# Substitutions in a minibinder against a Verrucomicrobiota acylphosphatase

The starting design was a 79-residue minibinder modelled against an acylphosphatase from Verrucomicrobiota, with its first strand paired along the edge of a target strand and its first helix lying against the adjoining surface.

Target sequence: MKKRIFFLKCLYEGDVQGVGFRYKAFQFAQTFPVKGFIKNMPDGRVQLEVEGESTDVLAFKKALDQAMTSHIQHTTVENTWRTASFASFDIAH

Starting design: EEEIRFTFTVNMKKVPYAFQALLILADLIYKYVESGKLSRELVQRVFKRVEKEILKIAKKRELTEEEVEELLEKAIEEE

A model of the two together, with the target as the first chain:
Amino acid sequence: MKKRIFFLKCLYEGDVQGVGFRYKAFQFAQTFPVKGFIKNMPDGRVQLEVEGESTDVLAFKKALDQAMTSHIQHTTVENTWRTASFASFDIAH
Amino acid sequence: EEEIRFTFTVNMKKVPYAFQALLILADLIYKYVESGKLSRELVQRVFKRVEKEILKIAKKRELTEEEVEELLEKAIEEE
Repeated sequence: MKKRIFFLKCLYEGDVQGVGFRYKAFQFAQTFPVKGFIKNMPDGRVQLEVEGESTDVLAFKKALDQAMTSHIQHTTVENTWRTASFASFDIAH
Repeated sequence: EEEIRFTFTVNMKKVPYAFQALLILADLIYKYVESGKLSRELVQRVFKRVEKEILKIAKKRELTEEEVEELLEKAIEEE
């Protein structure tokens, strides 16, 4: 069985577009060893997909949420473990 | 085979400390299943039981990994 790593998909709701959310996520992804993407959704939500060792992903998520806390109302999270699939962390469209 | 998957929604204004605790719980459950401490059939029931307790505490303060693990072990013993 191939090694599985911690994966999150997050859908952020609130005043989350046009407030530097994606740039903040990209900056934190340079600090924590995580990969994935962040993008604005047409419905006004922000989508994050991120993978790595569980401690790294948790630290990344905590830093991002704390930096953006005033903008976030609800977040829906899907967590699973899967084979790594990202080469970098990118802002996607 | 069967993939361990957790889905949840958090109101950041009501339960600001919930995310870290629920994600710590998800990681612990995965490790417990891999080590044989928890059967796959009980995963979702145990998650829901611990989630209820986490949400009560997470309204007021952050939980440590040790606290989440204690809640998990208690829930497993109750099965």

Binder Phe6, Phe8, Val10 and Met12 formed backbone hydrogen bonds with target Asn79, Val77, Thr75 and Gln73, respectively. Binder Ile4, Phe6 and Tyr30 gathered around target Trp81, while the helix also reached target Leu8, Ser54, Leu58 and Lys62.

All structures, and all gains or losses in binding, were computed rather than measured. Each mutant was made from the working design, the best binder up to that point, and compared with it.

## 1. Thr9 to Ser

Replacing binder Thr9 with Ser left predicted binding unchanged. Both side chains carry a hydroxyl, and both residues hydrogen-bonded to target Thr76, so the threonine methyl group appeared dispensable. The working design kept Thr9.

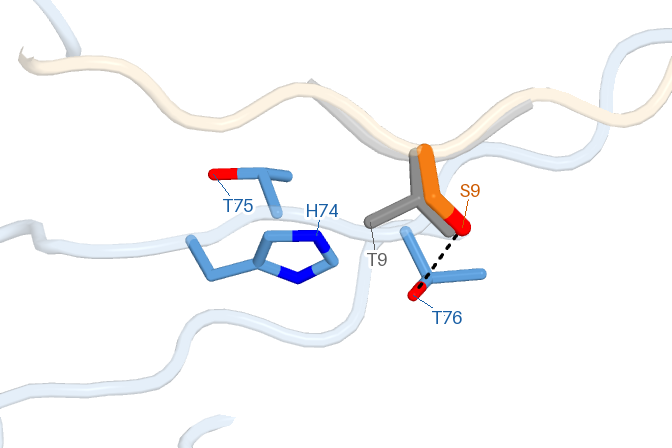
Thr9 to Ser beside target His74, Thr75 and Thr76, with the old side chain gray, the new one orange and target residues blue. Only one of the repeated predictions is pictured each time, with dashes for its possible hydrogen bonds; the discussion ignores those that don't recur across predictions.

## 2. Ile24 to Tyr and Asp27 to Trp

Substituting Tyr for Ile24 and Trp for Asp27 greatly reduced predicted binding. Asp27 had rested against target Phe6 and Ser54 and hydrogen-bonded to the serine. Trp27 lay against target Trp81 instead, and binder Ile4 lost its contact with that ring. Tyr24 gave up a marginal contact with target Leu58. The bulky tryptophan may have disturbed the existing packing, although the substitutions were not separated. Neither was retained.

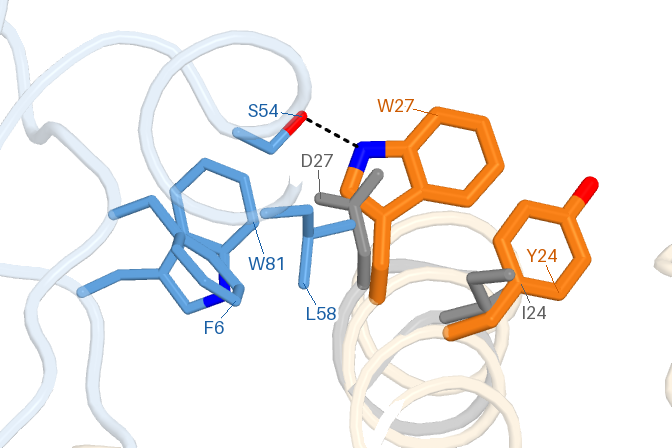
Asp27 to Trp and Ile24 to Tyr, with target Phe6, Ser54, Leu58 and Trp81.

## 3. Arg5 to Tyr and Lys31 to Asp

Together, Arg5 to Tyr and Lys31 to Asp were expected to reduce affinity sharply. Tyr5 still touched target Glu78 and hydrogen-bonded to it, but a neutral ring could not reproduce arginine's salt bridge. In the helix, Asp31 made no lasting target contact, and binder Asp27 no longer packed against target Phe6 or Ser54. Either the lost charge pair or an added acid one turn from Asp27 could have contributed. Both substitutions were dropped.

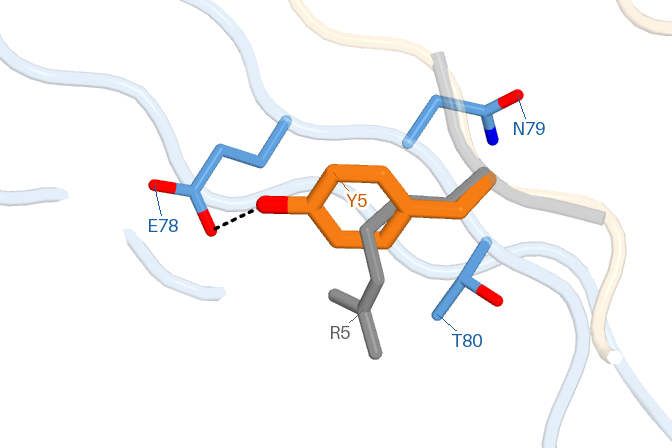
Arg5 to Tyr, with target Glu78, Asn79 and Thr80.

## 4. Ile4 to Gln and Lys13 to Arg

The mutant carrying Ile4 to Gln and Lys13 to Arg had reduced predicted binding. Ile4, in the loop before the first strand, had covered part of target Trp81 and made a backbone hydrogen bond to target Thr80. Polar Gln4 only grazed them, and binder Glu3 also lost its bond to Thr80. Arg13 gained a hydrogen bond to the backbone of target Ile72, which apparently did not compensate. The pair was discarded.

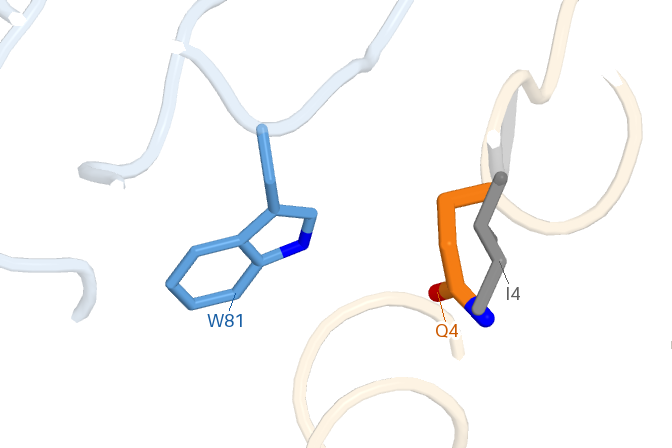
Ile4 to Gln beside target Trp81.

## 5. Arg5 to Thr and Phe6 to Asn

Predicted binding fell steeply when Arg5 became Thr and Phe6 became Asn. Thr5 touched target Glu78 without forming a salt bridge. Asn6 preserved the strand pairing with target Asn79 and added a hydrogen bond to it, but lacked the phenyl ring that had lain against target Trp81. The backbone bonds thus seemed insufficient without the charged and aromatic side chains, whose separate contributions were unresolved. The working design stood.

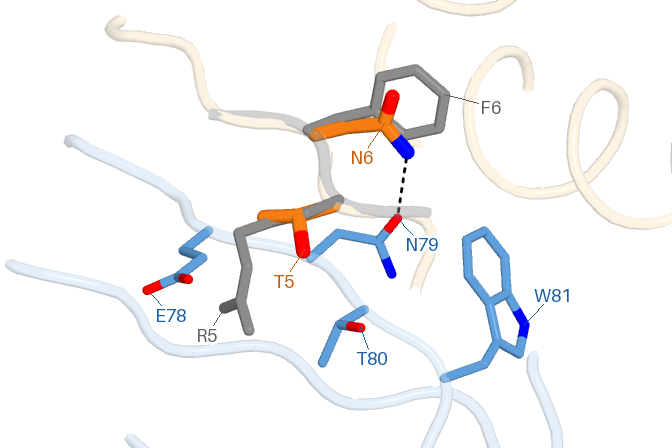
Phe6 to Asn and Arg5 to Thr, with target Glu78, Asn79, Thr80 and Trp81.

## 6. Lys31 to Gln

Lys31 to Gln made no appreciable difference to predicted binding. The lysine had only brushed target Ser54, and the glutamine made no persistent contact. Binder Asp27 also lost its packing against Ser54, suggesting that this contact and the positive charge at position 31 both mattered little. Lys31 was kept.

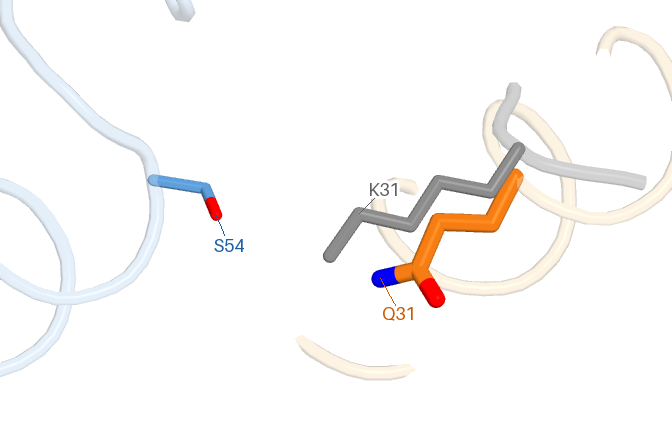
Lys31 to Gln near target Ser54.

## 7. Ala26 to Gly

Changing Ala26 to Gly improved predicted binding. Either residue at this helix position made only glancing contact with target Asn79 and Trp81. Nearby, however, binder Leu23 gained packing against target Asn79, while binder Asp27 lost its packing against target Ser54. Glycine usually destabilizes a helix, but removing the methyl group may have let this one settle closer to the target strand. The mutant became the working design.

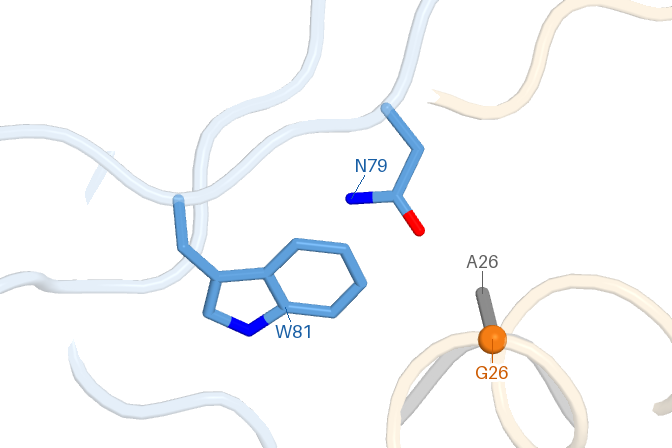
Ala26 to Gly, with target Asn79 and Trp81.

## 8. Ile4 to Lys

The single substitution Ile4 to Lys was expected to reduce affinity substantially. The backbone hydrogen bond to target Thr80 survived, but packing against target Trp81 disappeared, as did the bond from binder Glu3 to Thr80. Since glutamine had also failed to cover the tryptophan, this position probably needed a hydrophobic side chain. Ile4 was retained.

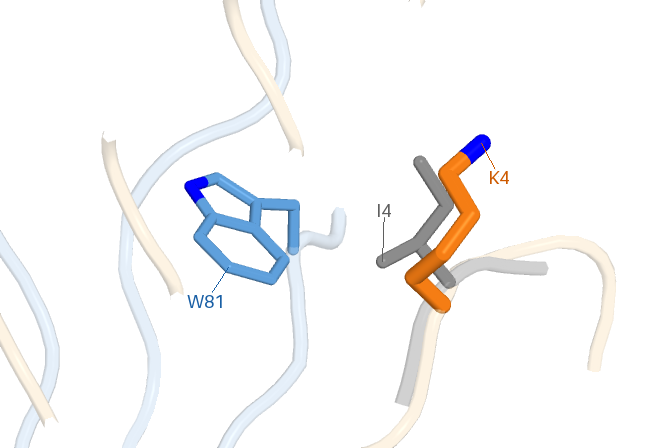
Ile4 to Lys beside target Trp81.

## 9. Gln20 to His and Leu55 to Lys

With Gln20 changed to His and Leu55 to Lys, predicted binding was essentially unchanged. His20 exchanged glutamine's hydrogen bond to the backbone of target Leu58 for packing against that residue, and stayed in contact with target Lys62. Position 55, in the binder's second helix, had no stable target contact before or after. Neither substitution was adopted.

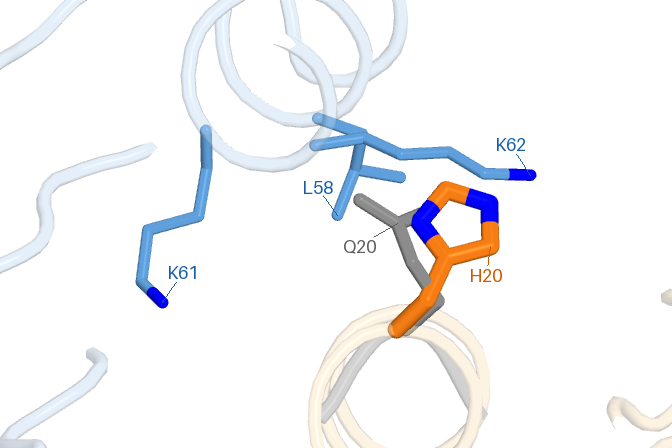
Gln20 to His, with target Leu58, Lys61 and Lys62.

## 10. Asp27 to Tyr and Tyr30 to Leu

A large reduction in predicted binding followed Asp27 to Tyr combined with Tyr30 to Leu. Tyr27 abandoned the contact with target Phe6 and the hydrogen bond to target Ser54. Both new side chains lay against target Trp81, whereas binder Ile4 and Phe6 no longer did. As in mutant 2, an aromatic residue at position 27 may have displaced better-fitting partners of the tryptophan, though Leu30 could have shared responsibility. The pair was set aside.

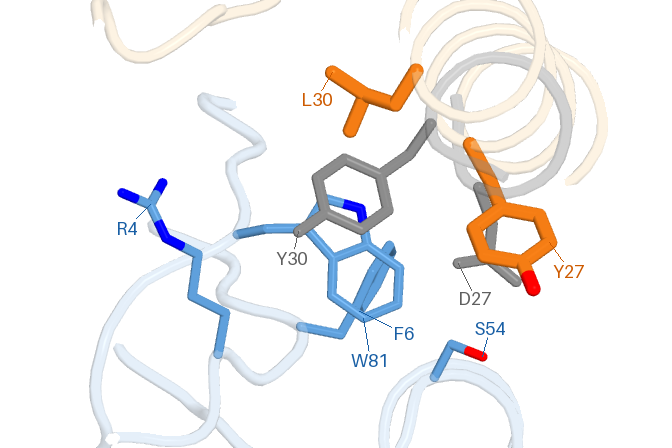
Asp27 to Tyr and Tyr30 to Leu, with target Arg4, Phe6, Ser54 and Trp81.

## 11. Gln20 to Met and Leu23 to Ile

Gln20 to Met together with Leu23 to Ile reduced predicted binding. Met20 lay against target Leu58 and Lys62 without a hydrogen bond, much as histidine had done harmlessly. Ile23 kept leucine's contacts with target Phe6, Leu8 and Leu58, but missed target Asn79. The different branching of isoleucine was therefore a plausible cause, although it was not tested alone. Gln20 and Leu23 stayed.

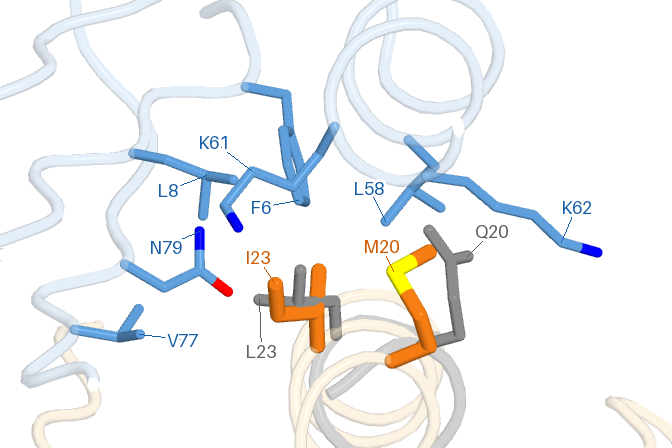
Leu23 to Ile and Gln20 to Met, with target Phe6, Leu8, Leu58, Lys61, Lys62, Val77 and Asn79.

## 12. Asn11 to Leu

Replacing Asn11 with Leu was expected to reduce affinity markedly. At this end of the paired strand, asparagine had both touched target His74 and hydrogen-bonded to it. Leucine, similar in size but nonpolar, kept only the packing, and binder Thr9 lost contact with the same histidine. The result suggested a need for a polar side chain here, and Asn11 was kept.

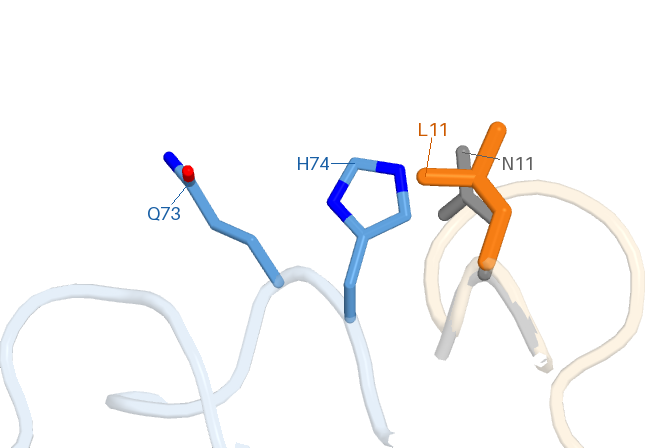
Asn11 to Leu, with target Gln73 and His74.

## 13. Gln20 to His

On its own, Gln20 to His preserved predicted binding. Histidine remained against target Lys62 but made no hydrogen bond to the backbone of target Leu58. In agreement with mutant 9, that bond appeared nonessential. The working design was not altered.

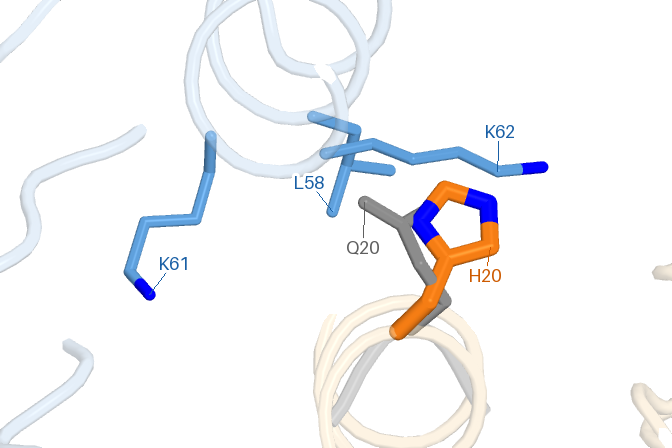
Gln20 to His, with target Leu58, Lys61 and Lys62.

## 14. Glu2 to Asn

Predicted binding stayed about level after Glu2 to Asn. Neither residue, near the binder's N terminus, held a contact with the target, which probably explained why removing the charge had little effect. Glu2 was left in place.

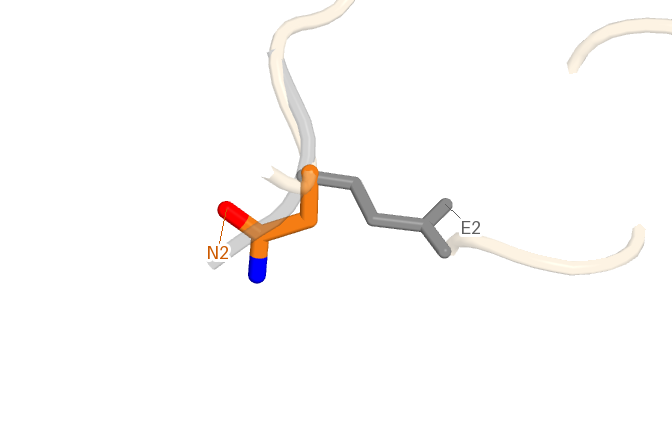
Glu2 to Asn, with no target residue close enough to be drawn.

## 15. Glu3 to Thr and Met12 to Glu

Combining Glu3 to Thr with Met12 to Glu left predicted binding roughly unchanged. Thr3 lacked the hydrogen bond to target Thr80. Glu12 preserved the backbone pairing with target Gln73 and the packing against target Ile72 and Gln73. It added contact with target His74 and a hydrogen bond to target Thr75, but brought its negative charge near target Asp65. These gains and losses may have cancelled, and neither substitution was carried forward.

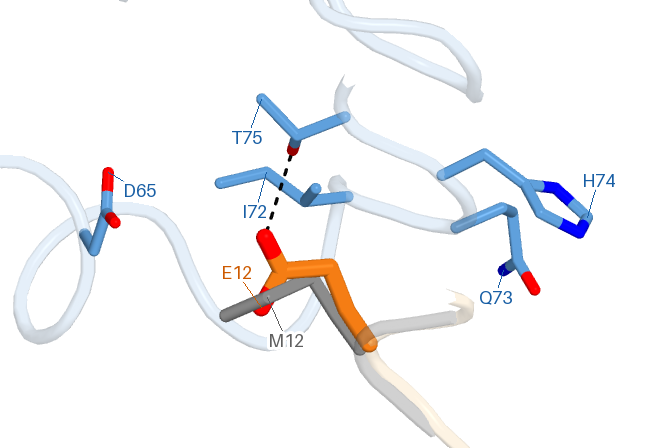
Met12 to Glu, with target Asp65, Ile72, Gln73, His74 and Thr75.

## 16. Phe19 to Pro and Ile24 to Val

Phe19 to Pro with Ile24 to Val was expected to enhance affinity. Phe19 had rested on target Thr75 and Val77, whereas Pro19 only skimmed target Lys61 and Thr75. Val24, like isoleucine, scarcely reached target Leu58. The gains appeared elsewhere: binder Met12 now packed against target Thr75, and binder Leu23 against target Lys61. Binder Asn11 moved its hydrogen bond from target His74 to Gln73, and binder Thr9 lost contact with His74. Removing the bulky ring may have allowed a closer fit, but neither substitution could be credited alone. Both entered the working design.

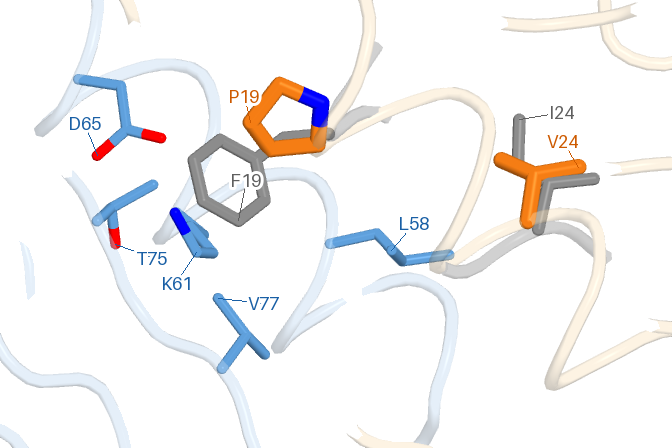
Phe19 to Pro and Ile24 to Val, with target Leu58, Lys61, Asp65, Thr75 and Val77.

## The resulting design

The best design carried Phe19 to Pro, Ile24 to Val and Ala26 to Gly. Its predicted binding was greatly improved over the start, and its interface was modelled with confidence.

Final design: EEEIRFTFTVNMKKVPYAPQALLVLGDLIYKYVESGKLSRELVQRVFKRVEKEILKIAKKRELTEEEVEELLEKAIEEE

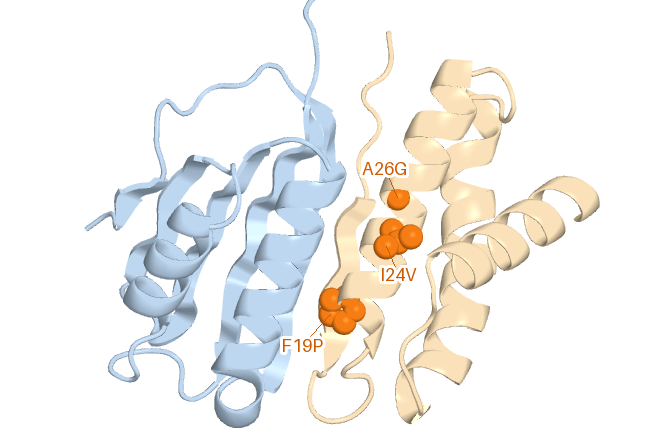
The final complex, with the target pale blue, the binder pale orange and the side chains that differ from the start as orange spheres.

## What the predictions favored at this target

The predictions favored a binder strand paired with target Gln73 to Asn79, supported by suitable side chains at both ends. At one end, hydrophobic binder Ile4 and aromatic Phe6 and Tyr30 surrounded target Trp81, and positively charged binder Arg5 met target Glu78. At the other, polar binder Asn11 hydrogen-bonded to target His74 or Gln73. Of these positions, only 4 and 11 were tested singly.

On the helix, the favored arrangement placed binder Leu23 against the hydrophobic patch of target Phe6, Leu8 and Leu58, and small, polar binder Asp27 beside target Ser54. Smaller residues suited the surrounding positions: Gly26 alone, and Pro19 with Val24 as a pair. Binder positions 2, 9, 20 and 31 each tolerated a polar replacement.

The models argued against a polar or charged residue at binder position 4 and against leucine at 11. With less certainty, because these came in pairs, they also disfavored losing Arg5 or Phe6, isoleucine at 23 and large aromatics at 27.